# Minibinder mutations at the surface of a Flavobacteriaceae nucleoside deaminase

The starting binder covered a patch on a nucleoside deaminase from Flavobacteriaceae, where the enzyme's N-terminal helix lies near a short helix and strand from its C-terminal end. The patch offered both hydrophobic side chains and exposed backbone, and the 64-residue minibinder met it mainly with its second helix.

Target sequence: MNLKNIYRHEKYMELAIEKAKNGRDSESGGAFGAVIVHNDEIIVEVYNQVAGKNDPTQHAELLAIQEACKKIGKNKLKECILYTSCEPCMMCLGACYWAKFKAIYYGASAEDAKENGYVYSNSYFDMNSDLRRGEFHLIQLMRNEALEVWK

Starting binder: QLKFKSEEEILDYADKRLDYFEENSDDPKYRNADWKMTQAVIDYYEDKDFDKAEKAINEVMKLV

The predicted pose of the binder on its target:
């Protein structure tokens, strides 16, 4: 990795964090954002819409995957990178499994989310975190900036 | 055990290893090393903890 590549990932993570702030400040949203990029082009920018869509599954990552499929088709997702303000929960990791993203960057960890009142399932935390993160090659980036969303 | 004298030396080493891991990433061993080294470099950029970065790089090199 070189310095130029890290700045590109930081640019897209900043956008995911900004979407999380938009969701936090919206009556229809939640404090979680996601961005999907294909060949250095932004395909999707979304925030959690559980409240706005009255659907507990409308997490930022799942919504982003669904919208990306509409725009570029499901077969292109394996060429995409996901940037998410918070480590995907059990449901969203399952969606990521089928999406086959080239890489996944997250800001706040699941442990950070728990400390801020967003508690994932017991089964999620019972899994070995290195094995779980290793399967998806989850990379944490800009944790402190992501945490500012919940302050 | 690797020992680095400066930020420049540690980042140059990591960058060369990352190029190699990426070139050989069809092998799960090198794909996993790439993942862990990438995280080590990002962590260093964020916290500037030289000793932690040196330890992390040494742990990655044990995997390959």

All structures and outcomes here were computed by a prediction model, and none was tested experimentally. Each mutant was built from and compared with the parent sequence, meaning the best design up to that point. Residues belong to the binder unless marked as the target's.

## 1. Leu18 to Trp, Gln39 to Trp

With Leu18 and Gln39 both changed to Trp, the mutant was far less likely to bind, by the model, and was discarded. Leu18, in the first helix, had only grazed target Met1. Gln39, in the second, had packed against target Gln140 and hydrogen-bonded to its backbone. No reliable pose emerged, so losing that bond and adding two bulky rings were only possible causes.

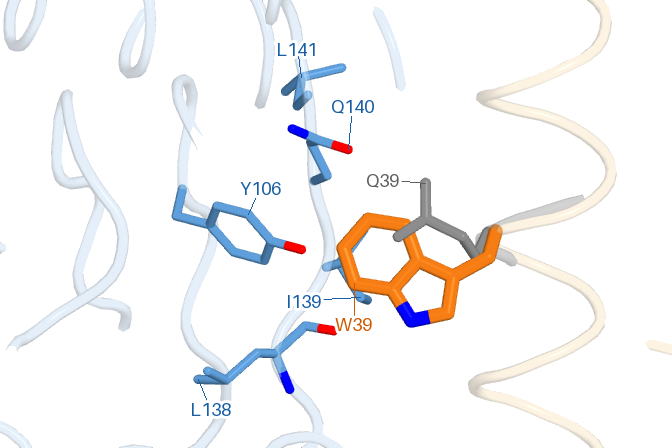
Gln39 to Trp, overlaid on the parent's pose near target Ile139, Gln140 and Leu141, with the old side chain gray, the new one orange and target residues blue. These views use one predicted model apiece and draw its polar contacts as dashes; the text counts only contacts that most of the models share.

## 2. Arg31 to Val, Trp35 to Glu

Arg31 to Val with Trp35 to Glu was predicted to impair binding severely, and neither was kept. Arg31 had rested on target His137. Trp35 had covered target Arg133, Gly134, His137 and Ile139 and bonded to the backbone of target Leu138. The model could not place this mutant confidently; a carboxylate may have been costly to bury on that partly nonpolar surface.

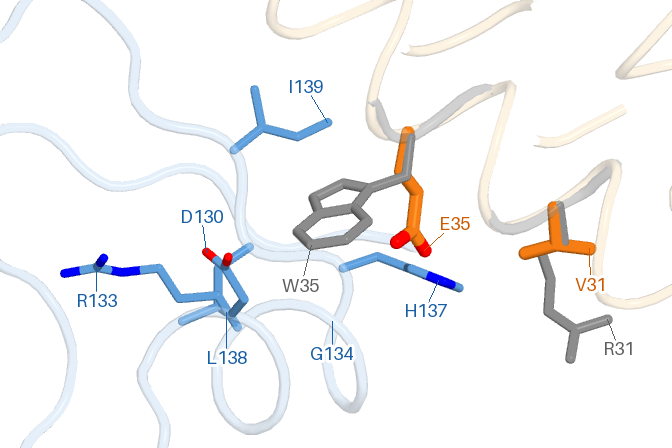
Trp35 to Glu and Arg31 to Val, overlaid on the parent's pose beside target Arg133, Gly134, His137 and Ile139.

## 3. Arg31 to His, Glu46 to Leu

The mutant carrying Arg31 to His and Glu46 to Leu was far inferior by the score and was dropped. His31 traded packing on target His137 for a hydrogen bond to the backbone of target Gly134. Leu46 lost glutamate's bond to the backbone of target Met142 and made no lasting contact. Gln39 and Ile42 also stopped packing on target Gln140 and Leu141, suggesting that this end of the helix had loosened.

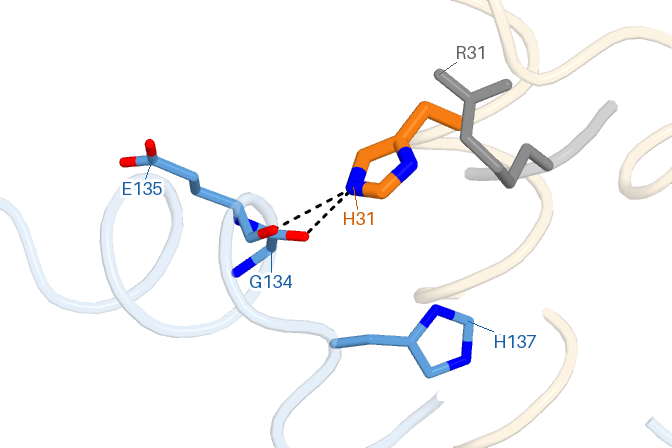
Arg31 to His near target Gly134, Glu135 and His137.

## 4. Gln1 to Asn, Trp35 to Val

Gln1 to Asn with Trp35 to Val was predicted to improve binding, and the mutant became the parent sequence. Position 1 had no stable contact in either form. Val35 still packed on target Gly134, His137 and Ile139, but gave up target Arg133 and the backbone bond. Lys36 gained a salt bridge to target Asp130, while Arg31 left target His137 and Ile42 left target Leu141. A compact nonpolar side chain apparently sufficed at 35 and may have let the helix reseat.

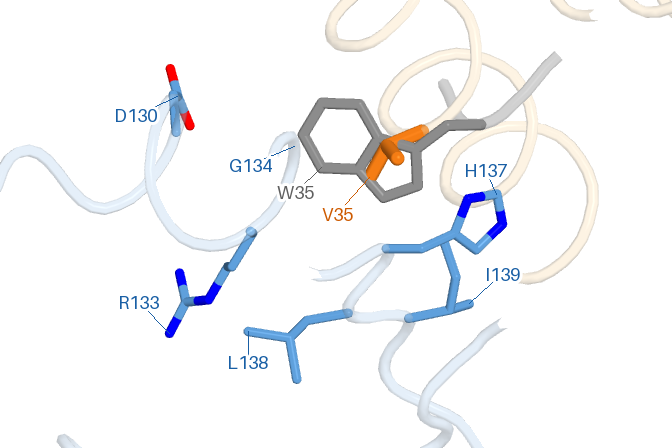
Trp35 to Val facing target Asp130, Gly134, His137 and Ile139.

## 5. Leu18 to Glu, Ile42 to Val

Changing Leu18 to Glu and Ile42 to Val made the binder more likely to bind, by the model, and both were carried forward. Position 18 exchanged packing on target Leu3 for a hydrogen bond to the backbone of target Met1. Position 42, a methyl group smaller, moved from target Ile6 to target Ile139, which Gln39 now touched too. Val41 shifted from target Leu3 to Met1. The helix may have fitted the strand better, though the two mutations could not be separated.

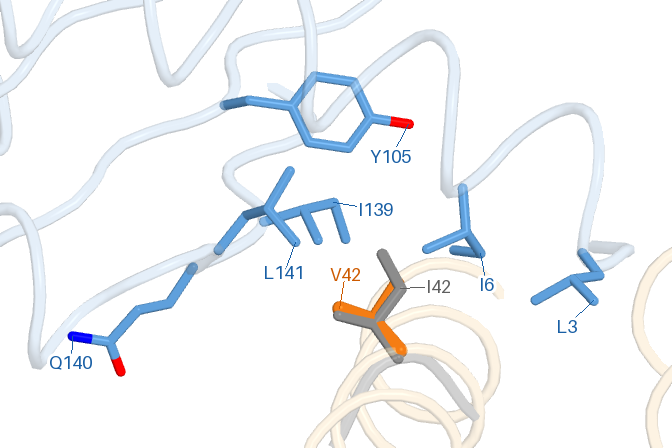
Ile42 to Val among target Leu3, Ile6, Ile139 and Leu141.

## 6. Asn32 to Ile, Thr38 to Gln

Asn32 to Ile plus Thr38 to Gln was superior by the score and gave the next parent sequence. Asn32 had only brushed the target's short helix, whereas Ile32 packed on target Asp130 and Leu131. Gln38 left target Ile139, reaching target Met1 and hydrogen-bonding to target His137. Elsewhere, Leu11 met target Leu3 and Tyr45 bonded to target Glu10. Both the added nonpolar surface and the longer polar side chain plausibly helped.

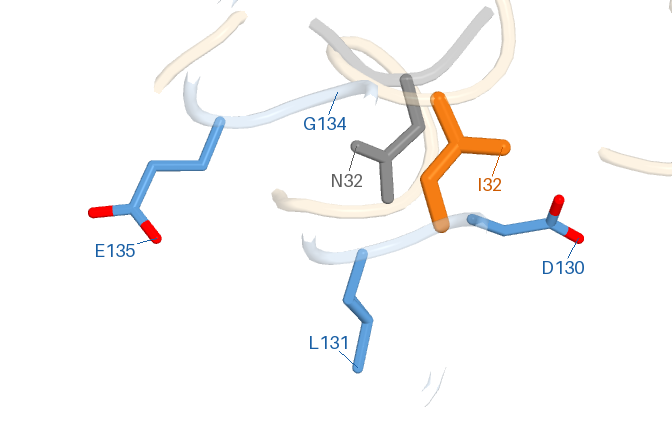
Asn32 to Ile beside target Asp130, Leu131, Gly134 and Glu135.

## 7. Tyr20 to Glu, Pro28 to Met

Together, Tyr20 to Glu and Pro28 to Met were predicted to impair binding greatly, so the parent sequence stood. Position 20 stayed clear of the target. Pro28, early in the second helix, had grazed target Leu131, but Met28 packed on target Tyr7 in a shifted pose. Leu11, Glu18 and Ile32 lost their holds on target Leu3, Met1 and Leu131, respectively. The new contact seemed to come at the expense of the established fit.

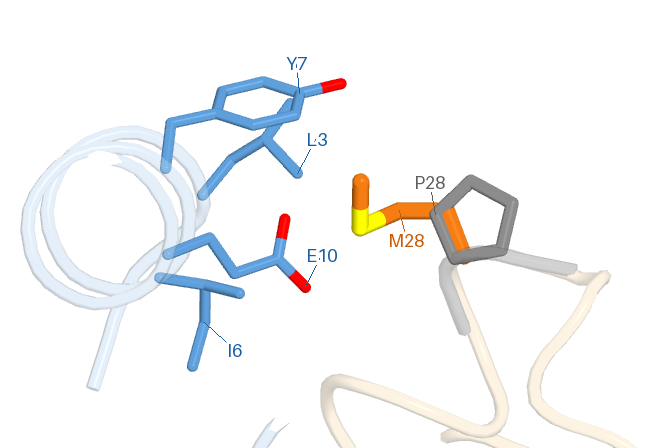
Pro28 to Met near target Leu3, Ile6, Tyr7 and Glu10, with the parent overlaid on the new pose.

## 8. Lys36 to Pro, Gln39 to Ile

Lys36 to Pro with Gln39 to Ile left the binder much less likely to bind, by the model, and was rejected. No trustworthy pose was found. The new side chains could supply neither the salt bridge to target Asp130 nor the bond to the backbone of target Gln140. Proline, lacking a backbone NH, may also have disrupted the helix.

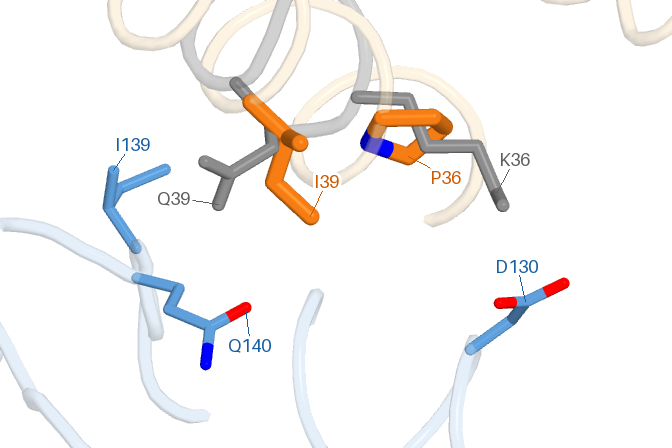
Gln39 to Ile and Lys36 to Pro, overlaid on the parent's pose by target Asp130, Ile139 and Gln140.

## 9. Leu11 to Tyr, Tyr45 to Trp

Leu11 to Tyr and Tyr45 to Trp left predicted binding about unchanged, and the parent sequence was retained. Tyr11 packed on target Leu3 as leucine had. Trp45 kept tyrosine's contacts with target Leu3, Ile6 and Glu10, including the hydrogen bond to the last, and added target Tyr7. Either aromatic side chain seemed adequate, probably because both combine a broad face with a hydrogen-bond donor.

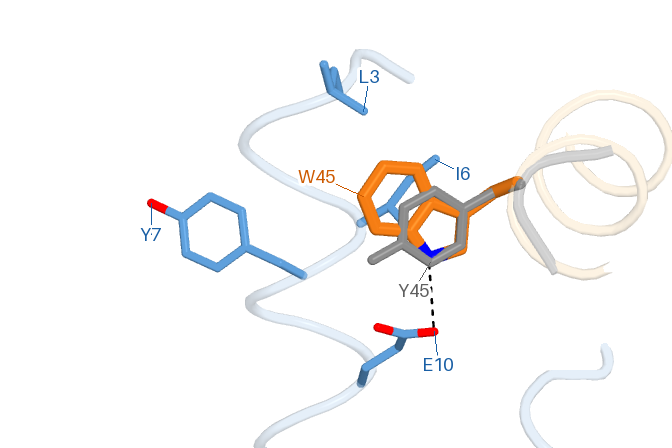
Tyr45 to Trp against target Leu3, Ile6, Tyr7 and Glu10.

## 10. Lys16 to Glu, Glu23 to Ala, Lys55 to Ala

The combination of Lys16 to Glu, Glu23 to Ala and Lys55 to Ala was roughly level by the score and was not adopted. These positions, in the first and third helices, had no persistent target contact before or after, which probably explained why the charge changes mattered so little.

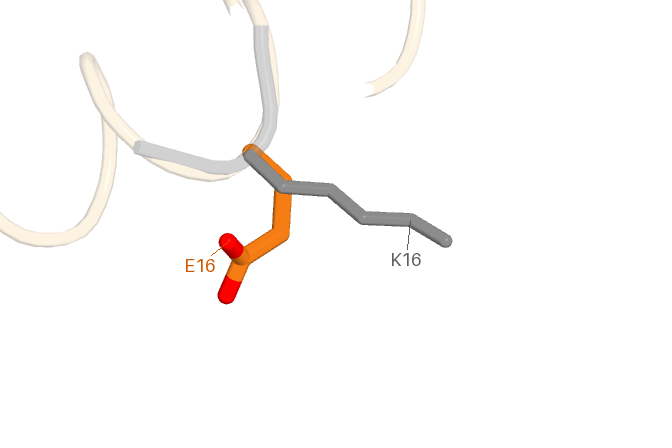
Lys16 to Glu, with no target residue near enough to draw.

## 11. Gln38 to Phe, Tyr45 to Ile

Gln38 to Phe paired with Tyr45 to Ile was markedly inferior by the score and was set aside. Phe38 packed on target Met1, Tyr105 and Ile139 but could not hydrogen-bond to target His137. Ile45 kept target Leu3 and Ile6 but lost target Glu10. Glu18's backbone bond and Val42's contact with target Ile6 also disappeared. Nonpolar packing apparently did not repay the lost polar interactions.

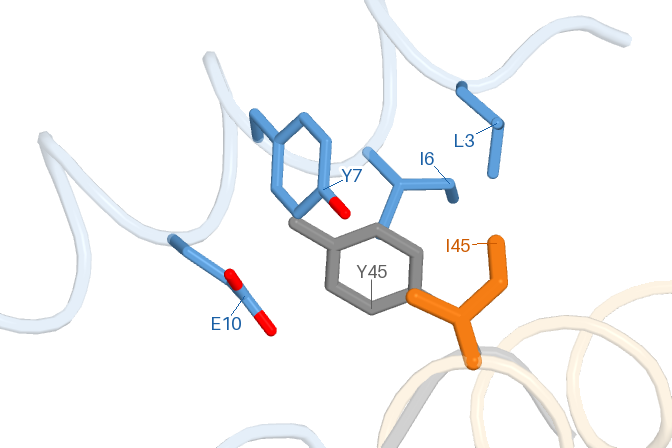
Tyr45 to Ile beside target Leu3, Ile6, Tyr7 and Glu10.

## 12. Pro28 to Ala, Lys36 to Gly

With Pro28 to Ala and Lys36 to Gly, the mutant was less likely to bind, by the model, and went no further. It took a different pose, with Ala28 on target Tyr7 and Gly36 making no steady contact. Losing the salt bridge to target Asp130 and putting flexible glycine in a helix could both have hurt. As in mutant 7, replacing Pro28 coincided with a changed pose.

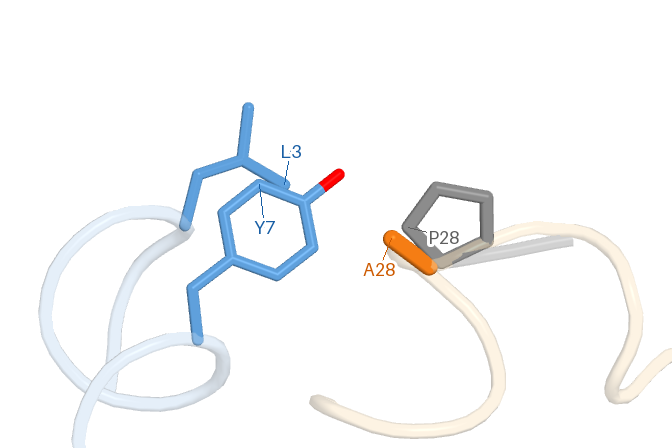
Pro28 to Ala near target Leu3 and Tyr7, with the parent overlaid on the new pose.

## 13. Gln38 to Glu, Asp47 to Ser, Lys48 to Gly

Gln38 to Glu, Asp47 to Ser and Lys48 to Gly were together predicted to improve binding, and all entered the parent sequence. Glu38 kept the hydrogen bond to target His137, added one to target Tyr105, and packed on target Ile139 instead of Met1. Positions 47 and 48 stayed off the target, though nearby Glu46 gained packing on target Leu141. Glu18's backbone bond was lost. A carboxylate accepting bonds from both rings was a plausible, though not isolated, source of the gain.

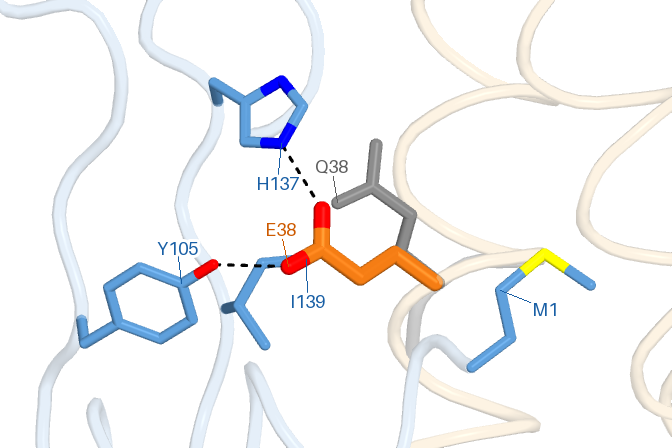
Gln38 to Glu among target Met1, Tyr105, His137 and Ile139.

## 14. Asp15 to Lys, Pro28 to Arg, Gln39 to Thr

The mutant with Asp15 to Lys, Pro28 to Arg and Gln39 to Thr was far less likely to bind, by the model, and was not kept. Position 15 still just skimmed target Met1, and Arg28 packed on target Leu131. Thr39 lost both the packing and the backbone bond at target Gln140, probably being too short. Val42 and Glu46 let go of target Ile139 and Leu141, respectively, and Glu18's return to target Met1 apparently did not compensate.

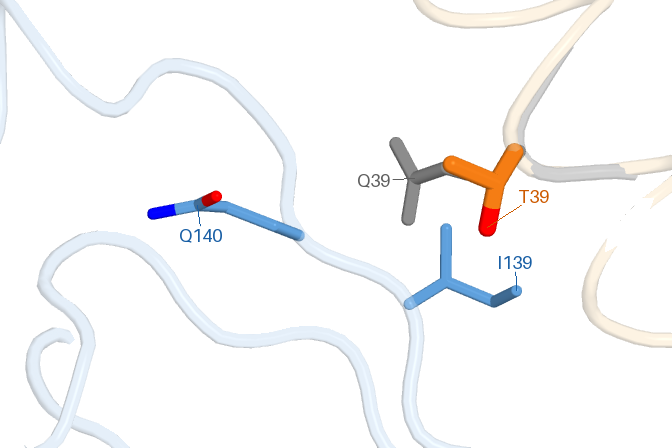
Gln39 to Thr next to target Ile139 and Gln140.

## 15. Asp15 to Thr, Glu46 to Met

Asp15 to Thr with Glu46 to Met was inferior by the score, leaving the parent sequence in place. Position 15 remained marginal. Met46 kept target Leu141 and reached target Glu10, but lost the bond to the backbone of target Met142. Tyr45 also lost its hold on target Glu10, so methionine may have cost polar interactions at two positions.

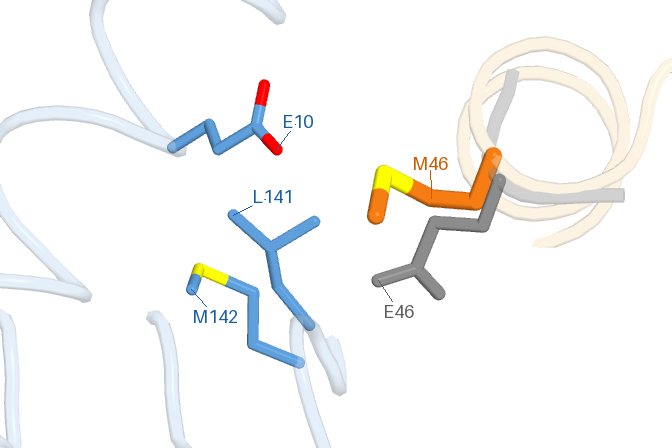
Glu46 to Met near target Glu10, Leu141 and Met142.

## 16. Tyr45 to Met, Glu46 to Tyr

Tyr45 to Met and Glu46 to Tyr were predicted to impair binding and were not carried forward. Met45 retained target Leu3 and Ile6 but lost target Tyr7 and Glu10. Tyr46 took over the hydrogen bond to target Glu10, without replacing the backbone bond at target Met142. Val42 came away from target Ile6 and Ile139. Moving the aromatic donor along by one position did not seem to reproduce the fit.

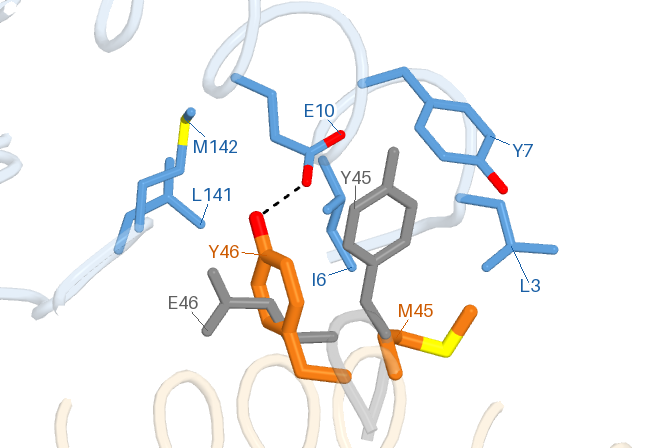
Tyr45 to Met and Glu46 to Tyr near target Ile6, Tyr7, Glu10, Leu141 and Met142.

## The final design

Mutant 13 was the best overall, far superior to the starting binder by the score and with a confidently predicted interface. It carried Gln1 to Asn, Leu18 to Glu, Asn32 to Ile, Trp35 to Val, Thr38 to Glu, Ile42 to Val, Asp47 to Ser and Lys48 to Gly.

Final sequence: NLKFKSEEEILDYADKREDYFEENSDDPKYRIADVKMEQAVVDYYESGDFDKAEKAINEVMKLV

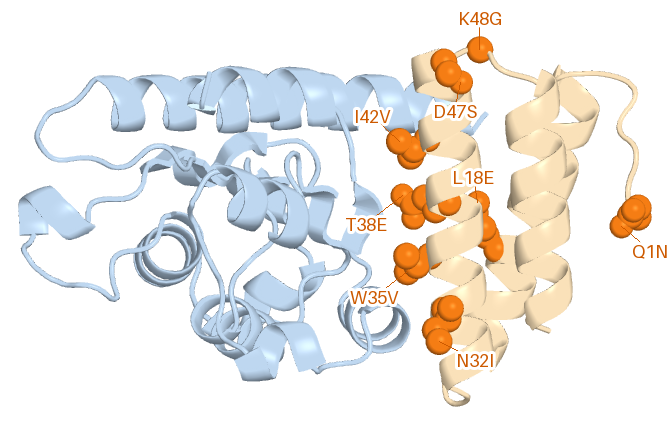
The final complex, with the target pale blue, the binder pale orange and side chains that differ from the start as orange spheres.

## What the predictions favored

Every mutant changed several residues, so preferences at single positions remained inferences. The predictions favored a helix with compact nonpolar side chains: Ile32 on target Asp130 and Leu131, Val35 over target Gly134, His137 and Ile139, and Val42 among target Ile6, Ile139 and Leu141. At 45 they favored an aromatic donor, Tyr or Trp, covering the target's N-terminal helix and bonding to target Glu10.

Polar side chains completed the interface. Lys36 paired with target Asp130, Glu38 bonded to target Tyr105 and His137, and Gln39 and Glu46 reached the backbone of target Gln140 and Met142, respectively.

Every mutant that replaced Pro28, Arg31, Lys36, Gln39 or Glu46 fared worse in the model, as did those with Glu at 35, Phe at 38, or Ile or Met at 45. Above all, the predictions argued against trading well-placed hydrogen bonds for extra hydrophobic contact.